User: The target is a thioesterase domain-containing protein from Paenibacillaceae.

Target sequence: MNMPLDWEAYAQKLEQSVRGTFWEELGAKLVSLSEDKVMISLEAEDRHLNHIGILHGGVHASLLDNVMGLAAMIARPNDRIVTTNLNVHYVAPLKKGTNYAVGEVLHLSRKIVTTQGRLYSEEGGVGSFGTGSYRLI

Starting minibinder sequence: SLTLEERILLMYKNPRLEEGEGGRLELVFEHEGEEFVVDLSEIIAEMAALFDDDDDDDDEAARRARRRERDERILVRLHARAERAIAADRARRQ

Reply: All structures and binding changes here come from a computational model, not from measurement.

User: The first trial is A80W, in the binder's third helix, where A80 rests against the target's Y100. Is it predicted to improve on the starting design?

Reply: No, it is a predicted step backward. The variant cannot be placed reliably on the target, perhaps because tryptophan is too bulky for the space beside Y100.

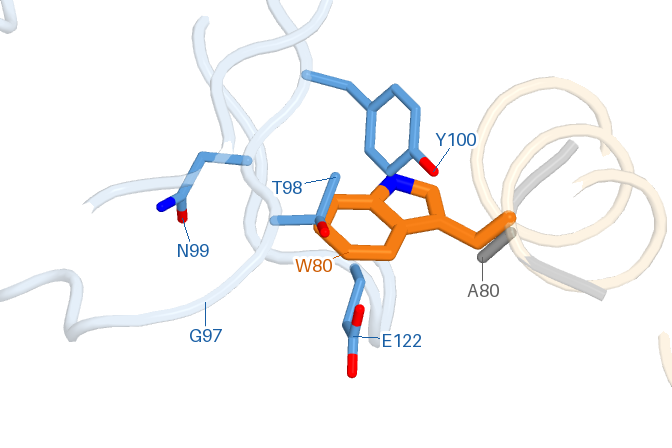
A80W is overlaid on the earlier pose near target Y100 and E122, with the old side chain gray, the new one orange and target residues blue. Only one of the repeated predictions is pictured each time, with dashes for its possible hydrogen bonds; only those that persist from model to model count as bonds in the text.

User: The binder's neighboring H79 lies against target V31 and Y100. Would H79R make binding worse or better?

Reply: Worse, by prediction, with no dependable bound arrangement. A long, charged arginine may suit this largely hydrophobic patch less well than a compact ring.

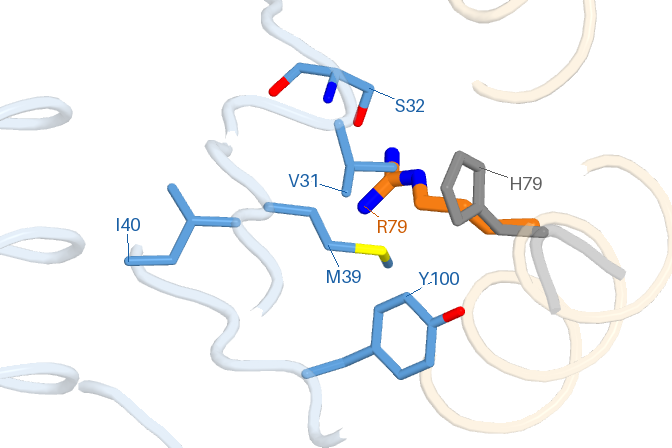
H79R is overlaid on the earlier pose beside target V31 and Y100.

User: Does A80G, which removes the methyl group touching target Y100, give the target a stronger partner?

Reply: No, a weaker one is expected, and its placement is uncertain. Glycine probably gives up that small contact and loosens the helix too.

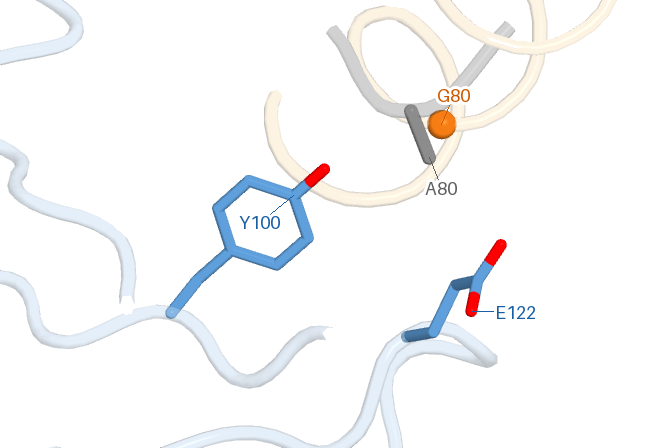
A80G is shown with target Y100 and E122.

User: In the third helix, E72 forms salt bridges with target K37 and R118, touches V102, and both contacts and hydrogen-bonds to Y120, with the target's like-charged E104 nearby. Is E72G an improvement?

Reply: No, the model makes it a step backward and leaves the interface unresolved. Losing the side chain presumably costs both charge pairing and packing.

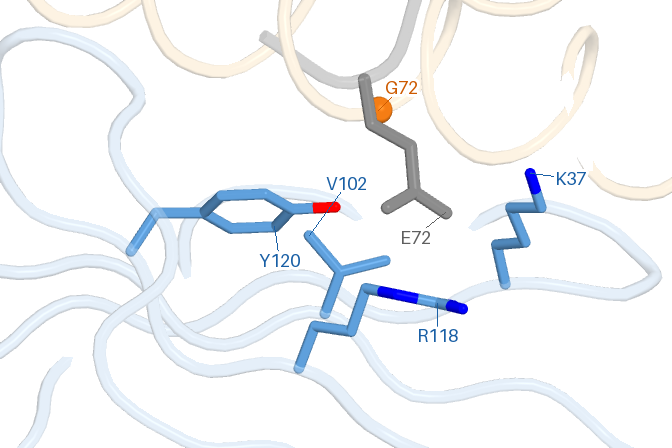
E72G is shown with target K37, V102, R118 and Y120.

User: R68, a turn earlier, only grazes target K37 and E104. Would R68Q make binding worse or better?

Reply: Neither better nor worse, as predicted. Glutamine makes no lasting target contact, which suggests that arginine contributes little in this design. The starting sequence remains the running best.

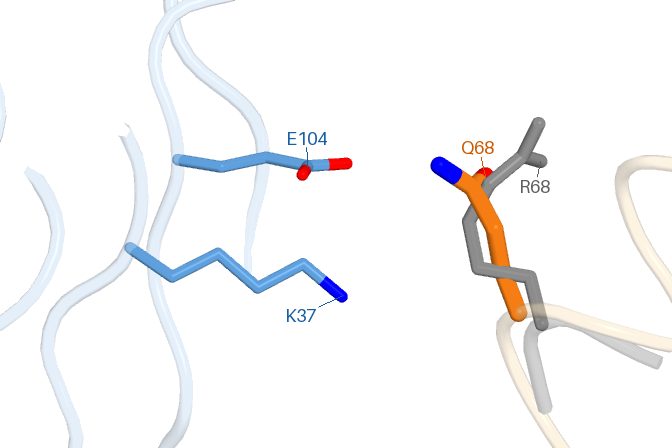
R68Q is shown with target K37 and E104.

User: Farther along that helix, R77 leans on target E123 and hydrogen-bonds to its backbone. Does R77N make a stronger partner?

Reply: No, a weaker one in the model, which finds no trustworthy fit. Asparagine can donate hydrogen bonds, but may lack the reach and geometry to meet this target loop.

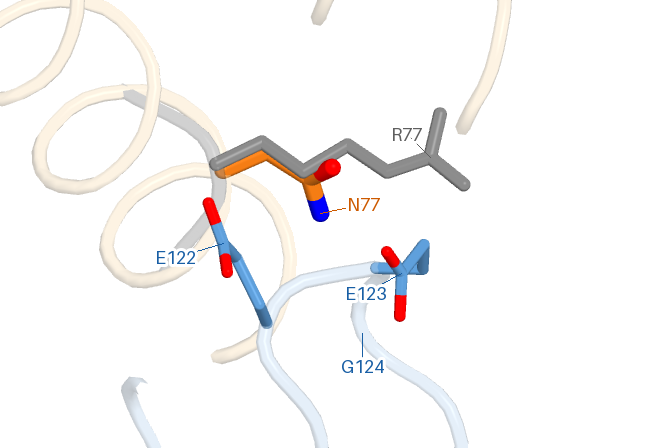
R77N is shown with target E122, E123 and G124.

User: The binder's adjacent V76 nestles among target Y100, Y120 and E122. Is V76A an improvement on the running best?

Reply: No, a computed step backward, and the new contacts are uncertain. Alanine probably leaves a gap where valine's branched hydrophobic side chain meets the tyrosines.

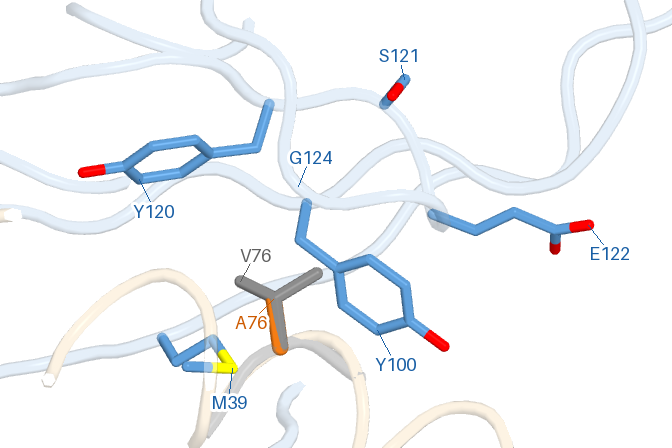
V76A is overlaid on the earlier pose among target Y100, Y120 and E122.

User: E72K reverses the binder charge that pairs with target K37 and R118. Would binding be worse or better?

Reply: Worse, according to the prediction. No convincing complex emerges, plausibly because lysine brings repulsion where glutamate has salt bridges.

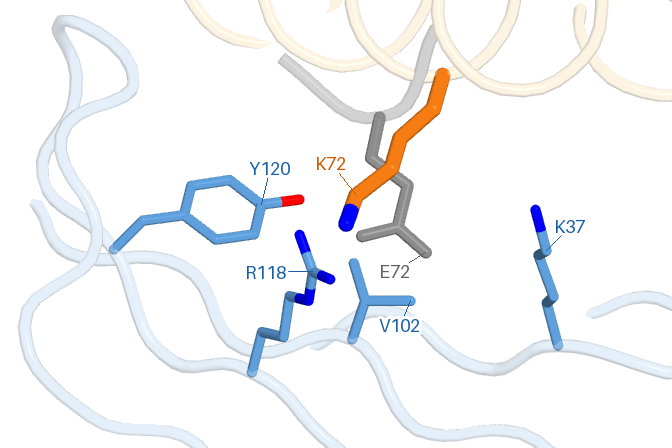
E72K is shown with target K37, R118 and Y120.

User: R73, also in the third helix, touches target Y120 and G124 and hydrogen-bonds to the G124 backbone. Does R73E give the target a stronger partner?

Reply: No, a weaker one is predicted, with no clear binding position. Glutamate is shorter and cannot donate that hydrogen bond, and the acidic target loop nearby may repel it.

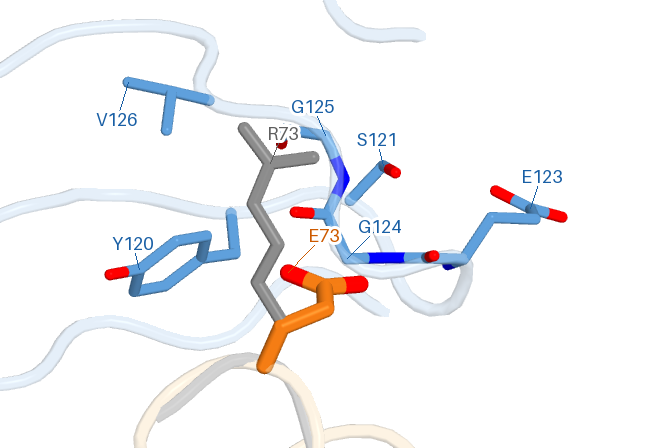
R73E is overlaid on the earlier pose near target Y120, E123 and G124.

User: R77K keeps the positive charge of the arginine that bonds to the backbone of target E123. Is it an improvement?

Reply: No, a modelled step backward, without a settled interface. Since asparagine also falls short, arginine's broad guanidinium group at the end of a long chain may matter more than charge alone.

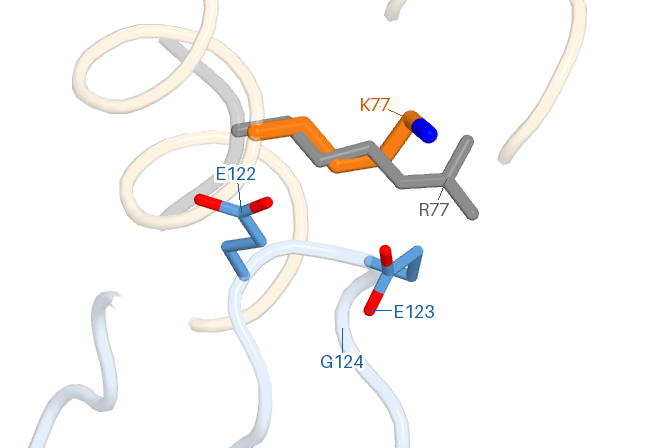
R77K is shown with target E122, E123 and G124.

User: In the binder's first helix, R7 lies against target K37 although both are positive. Would R7K make binding worse or better?

Reply: Worse, in the prediction, and the variant's orientation is uncertain. Both side chains carry the same charge, so the contacts offer no clear explanation.

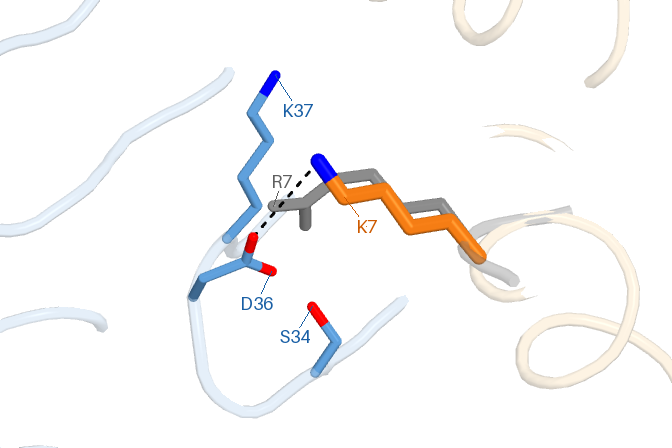
R7K is shown with target S34, D36 and K37.

User: E72L puts a hydrophobic side chain where glutamate touches target V102 and Y120 and pairs with K37 and R118. Does it make a stronger partner?

Reply: No, a weaker one is computed, with no reliable docking. Any packing leucine offers apparently cannot make up for the missing carboxylate.

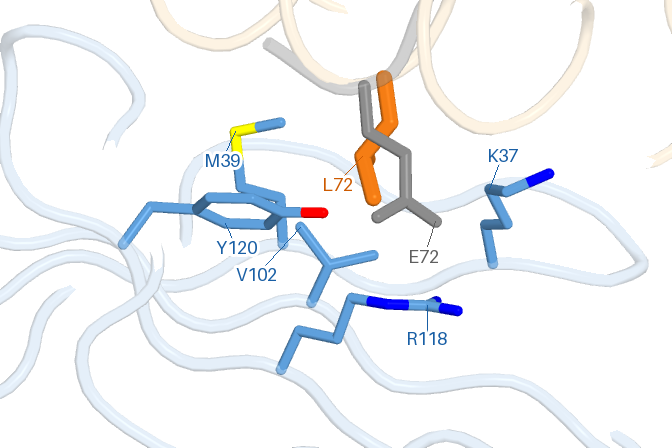
E72L is shown with target K37, V102, R118 and Y120.

User: H79M swaps the ring against target V31 and Y100 for a flexible, nonpolar chain. Is that an improvement?

Reply: No, it is expected to be a step backward. Its contacts cannot be assigned with confidence, but hydrophobicity alone seems insufficient here.

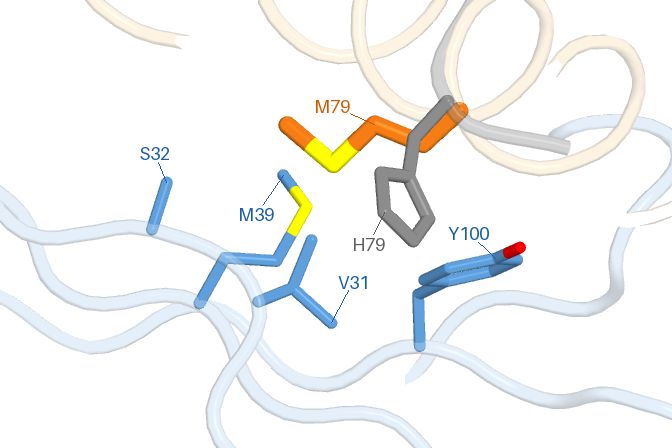
H79M is shown with target V31, M39 and Y100.

User: Would A80M, lengthening the small side chain that meets target Y100, make binding worse or better?

Reply: Worse, as modelled, with no well-defined complex. Together with tryptophan and glycine, this suggests a preference for a small side chain that supports the helix.

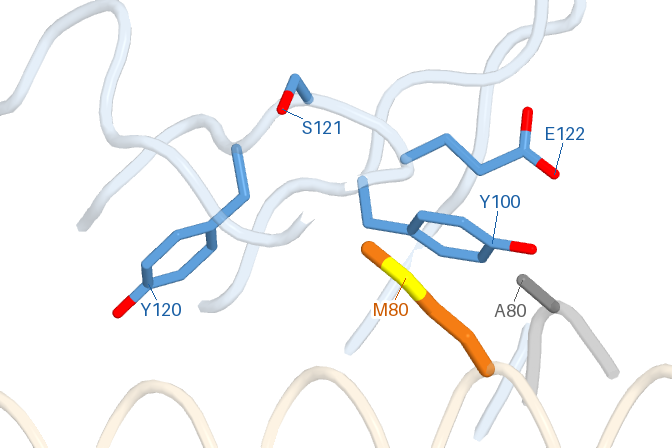
A80M is shown with target Y100, Y120 and E122.

User: H79F keeps an aromatic ring where histidine meets target V31 and Y100. Does it give the target a stronger partner?

Reply: No, a weaker one by prediction, and how it would sit is unclear. With arginine and methionine also losing, histidine's combination of small ring and polar nitrogens may be what fits.

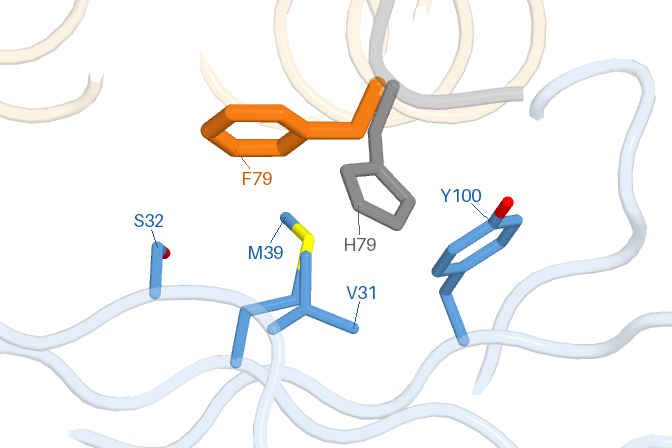
H79F is shown with target V31, M39 and Y100.

User: M11, in the first helix, just brushes target V31 and S32. Is M11Y an improvement on the running best?

Reply: No, a predicted step backward that leaves the binding geometry in doubt. A rigid ring might crowd this edge, though such faint original contacts explain little.

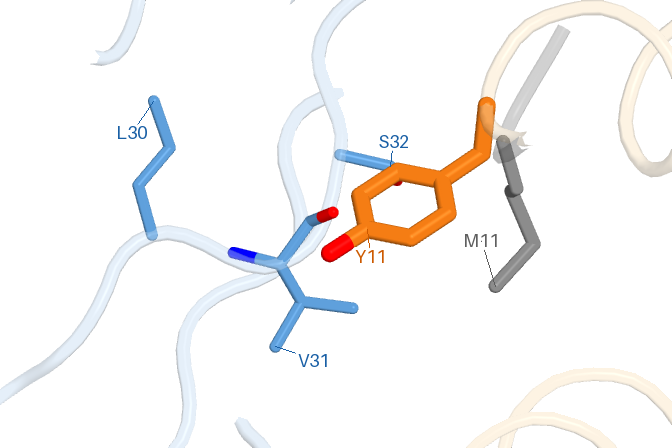
M11Y is overlaid on the earlier pose near target L30, V31 and S32.

User: E72M puts an uncharged chain of similar length in place of the glutamate bridging target K37 and R118. Would binding be worse or better?

Reply: Worse, the model indicates, offering no credible placement. As with glycine, lysine and leucine, the likely cost is the loss of negative charge.

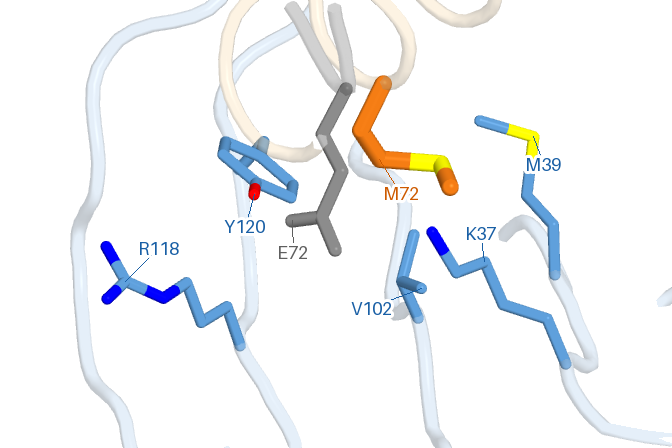
E72M is shown with target K37, V102, R118 and Y120.

User: E72D keeps the charge but shortens the side chain that reaches target K37, R118, V102 and Y120. Does it make a stronger partner?

Reply: Yes, a far stronger one is predicted, and E72D becomes the running best. D72 lies against K37 and keeps that salt bridge, gives up R118, V102 and Y120, and is no longer close to the target's E104.

Elsewhere, binder L2 gains contact with target D36, binder R68 forms a salt bridge to D36, and binder V76 reaches target M39, while binder R73 stops pressing on target G124. The shorter acid may ease repulsion from E104 and let the binder settle into a better overall fit.

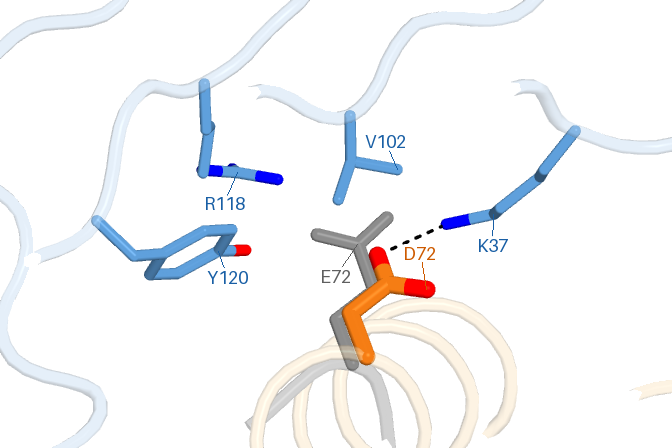
E72D is shown with target K37, V102, R118 and Y120.

User: With E72D carried forward, the replacement M47E changes a second-helix residue that has no persistent target contact. Is it an improvement on the running best?

Reply: Yes, a predicted improvement, so it is kept. E47 makes no lasting target contact either. Binder A80 gains contact with target E122, while binder R68 no longer rests on target K37. Hydrogen bonds from binder R73 to the target's G124 backbone and from binder H79 to target Y100 are lost. These shifts do not explain the gain, which may be an indirect effect on the binder's fold or charge.

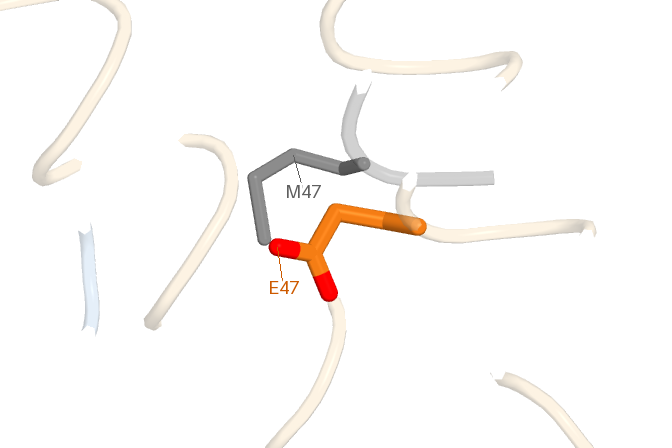
M47E is shown with no target residue close enough to draw.

User: Which design is best overall?

Reply: E72D/M47E, which is predicted to bind far better than the start and has a confidently modelled interface.

Final sequence: SLTLEERILLMYKNPRLEEGEGGRLELVFEHEGEEFVVDLSEIIAEEAALFDDDDDDDDEAARRARRRERDDRILVRLHARAERAIAADRARRQ

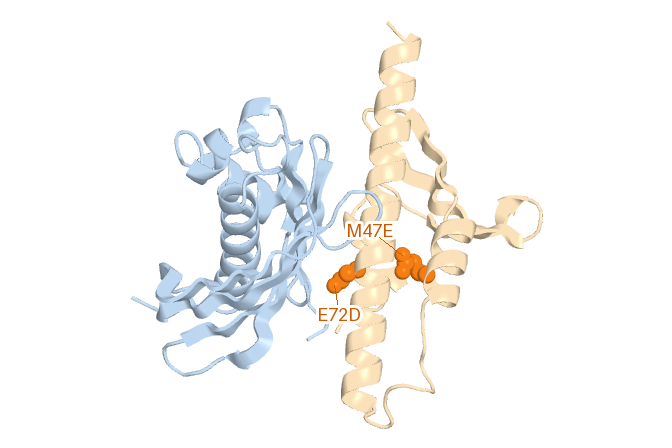
The whole final complex has the target in pale blue, the binder in pale orange and the E72D/M47E side chains as orange spheres.

User: What does this target want from a binder?

Reply: The predictions favor a helix laid across the target's strands and adjoining loop. At its center, they favor branched, hydrophobic V76 against target M39, Y100, Y120 and E122, small A80 against Y100, and H79 against V31 and Y100. Binder position 72 does best with an acid facing target K37, and aspartate is much preferred to glutamate. Arginine is favored over the replacements tried at binder positions 7, 73 and 77, which meet target K37, Y120 and the E123 loop respectively.

Salt bridges surround this center in the final model: binder R68 with target D36 and E104, binder E69 with target R118, and binder R84 with target E122, though no trial isolates their value in that design. Away from the interface, glutamate is favored over methionine at binder position 47.

The predictions argue against removing or reversing the charge at 72, shrinking V76, putting glycine or bulky residues at 80, and putting tyrosine at 11. Even replacements that keep a charge or a ring, such as R7K, R77K and H79F, are expected to weaken binding, so length and shape appear to matter alongside chemical class.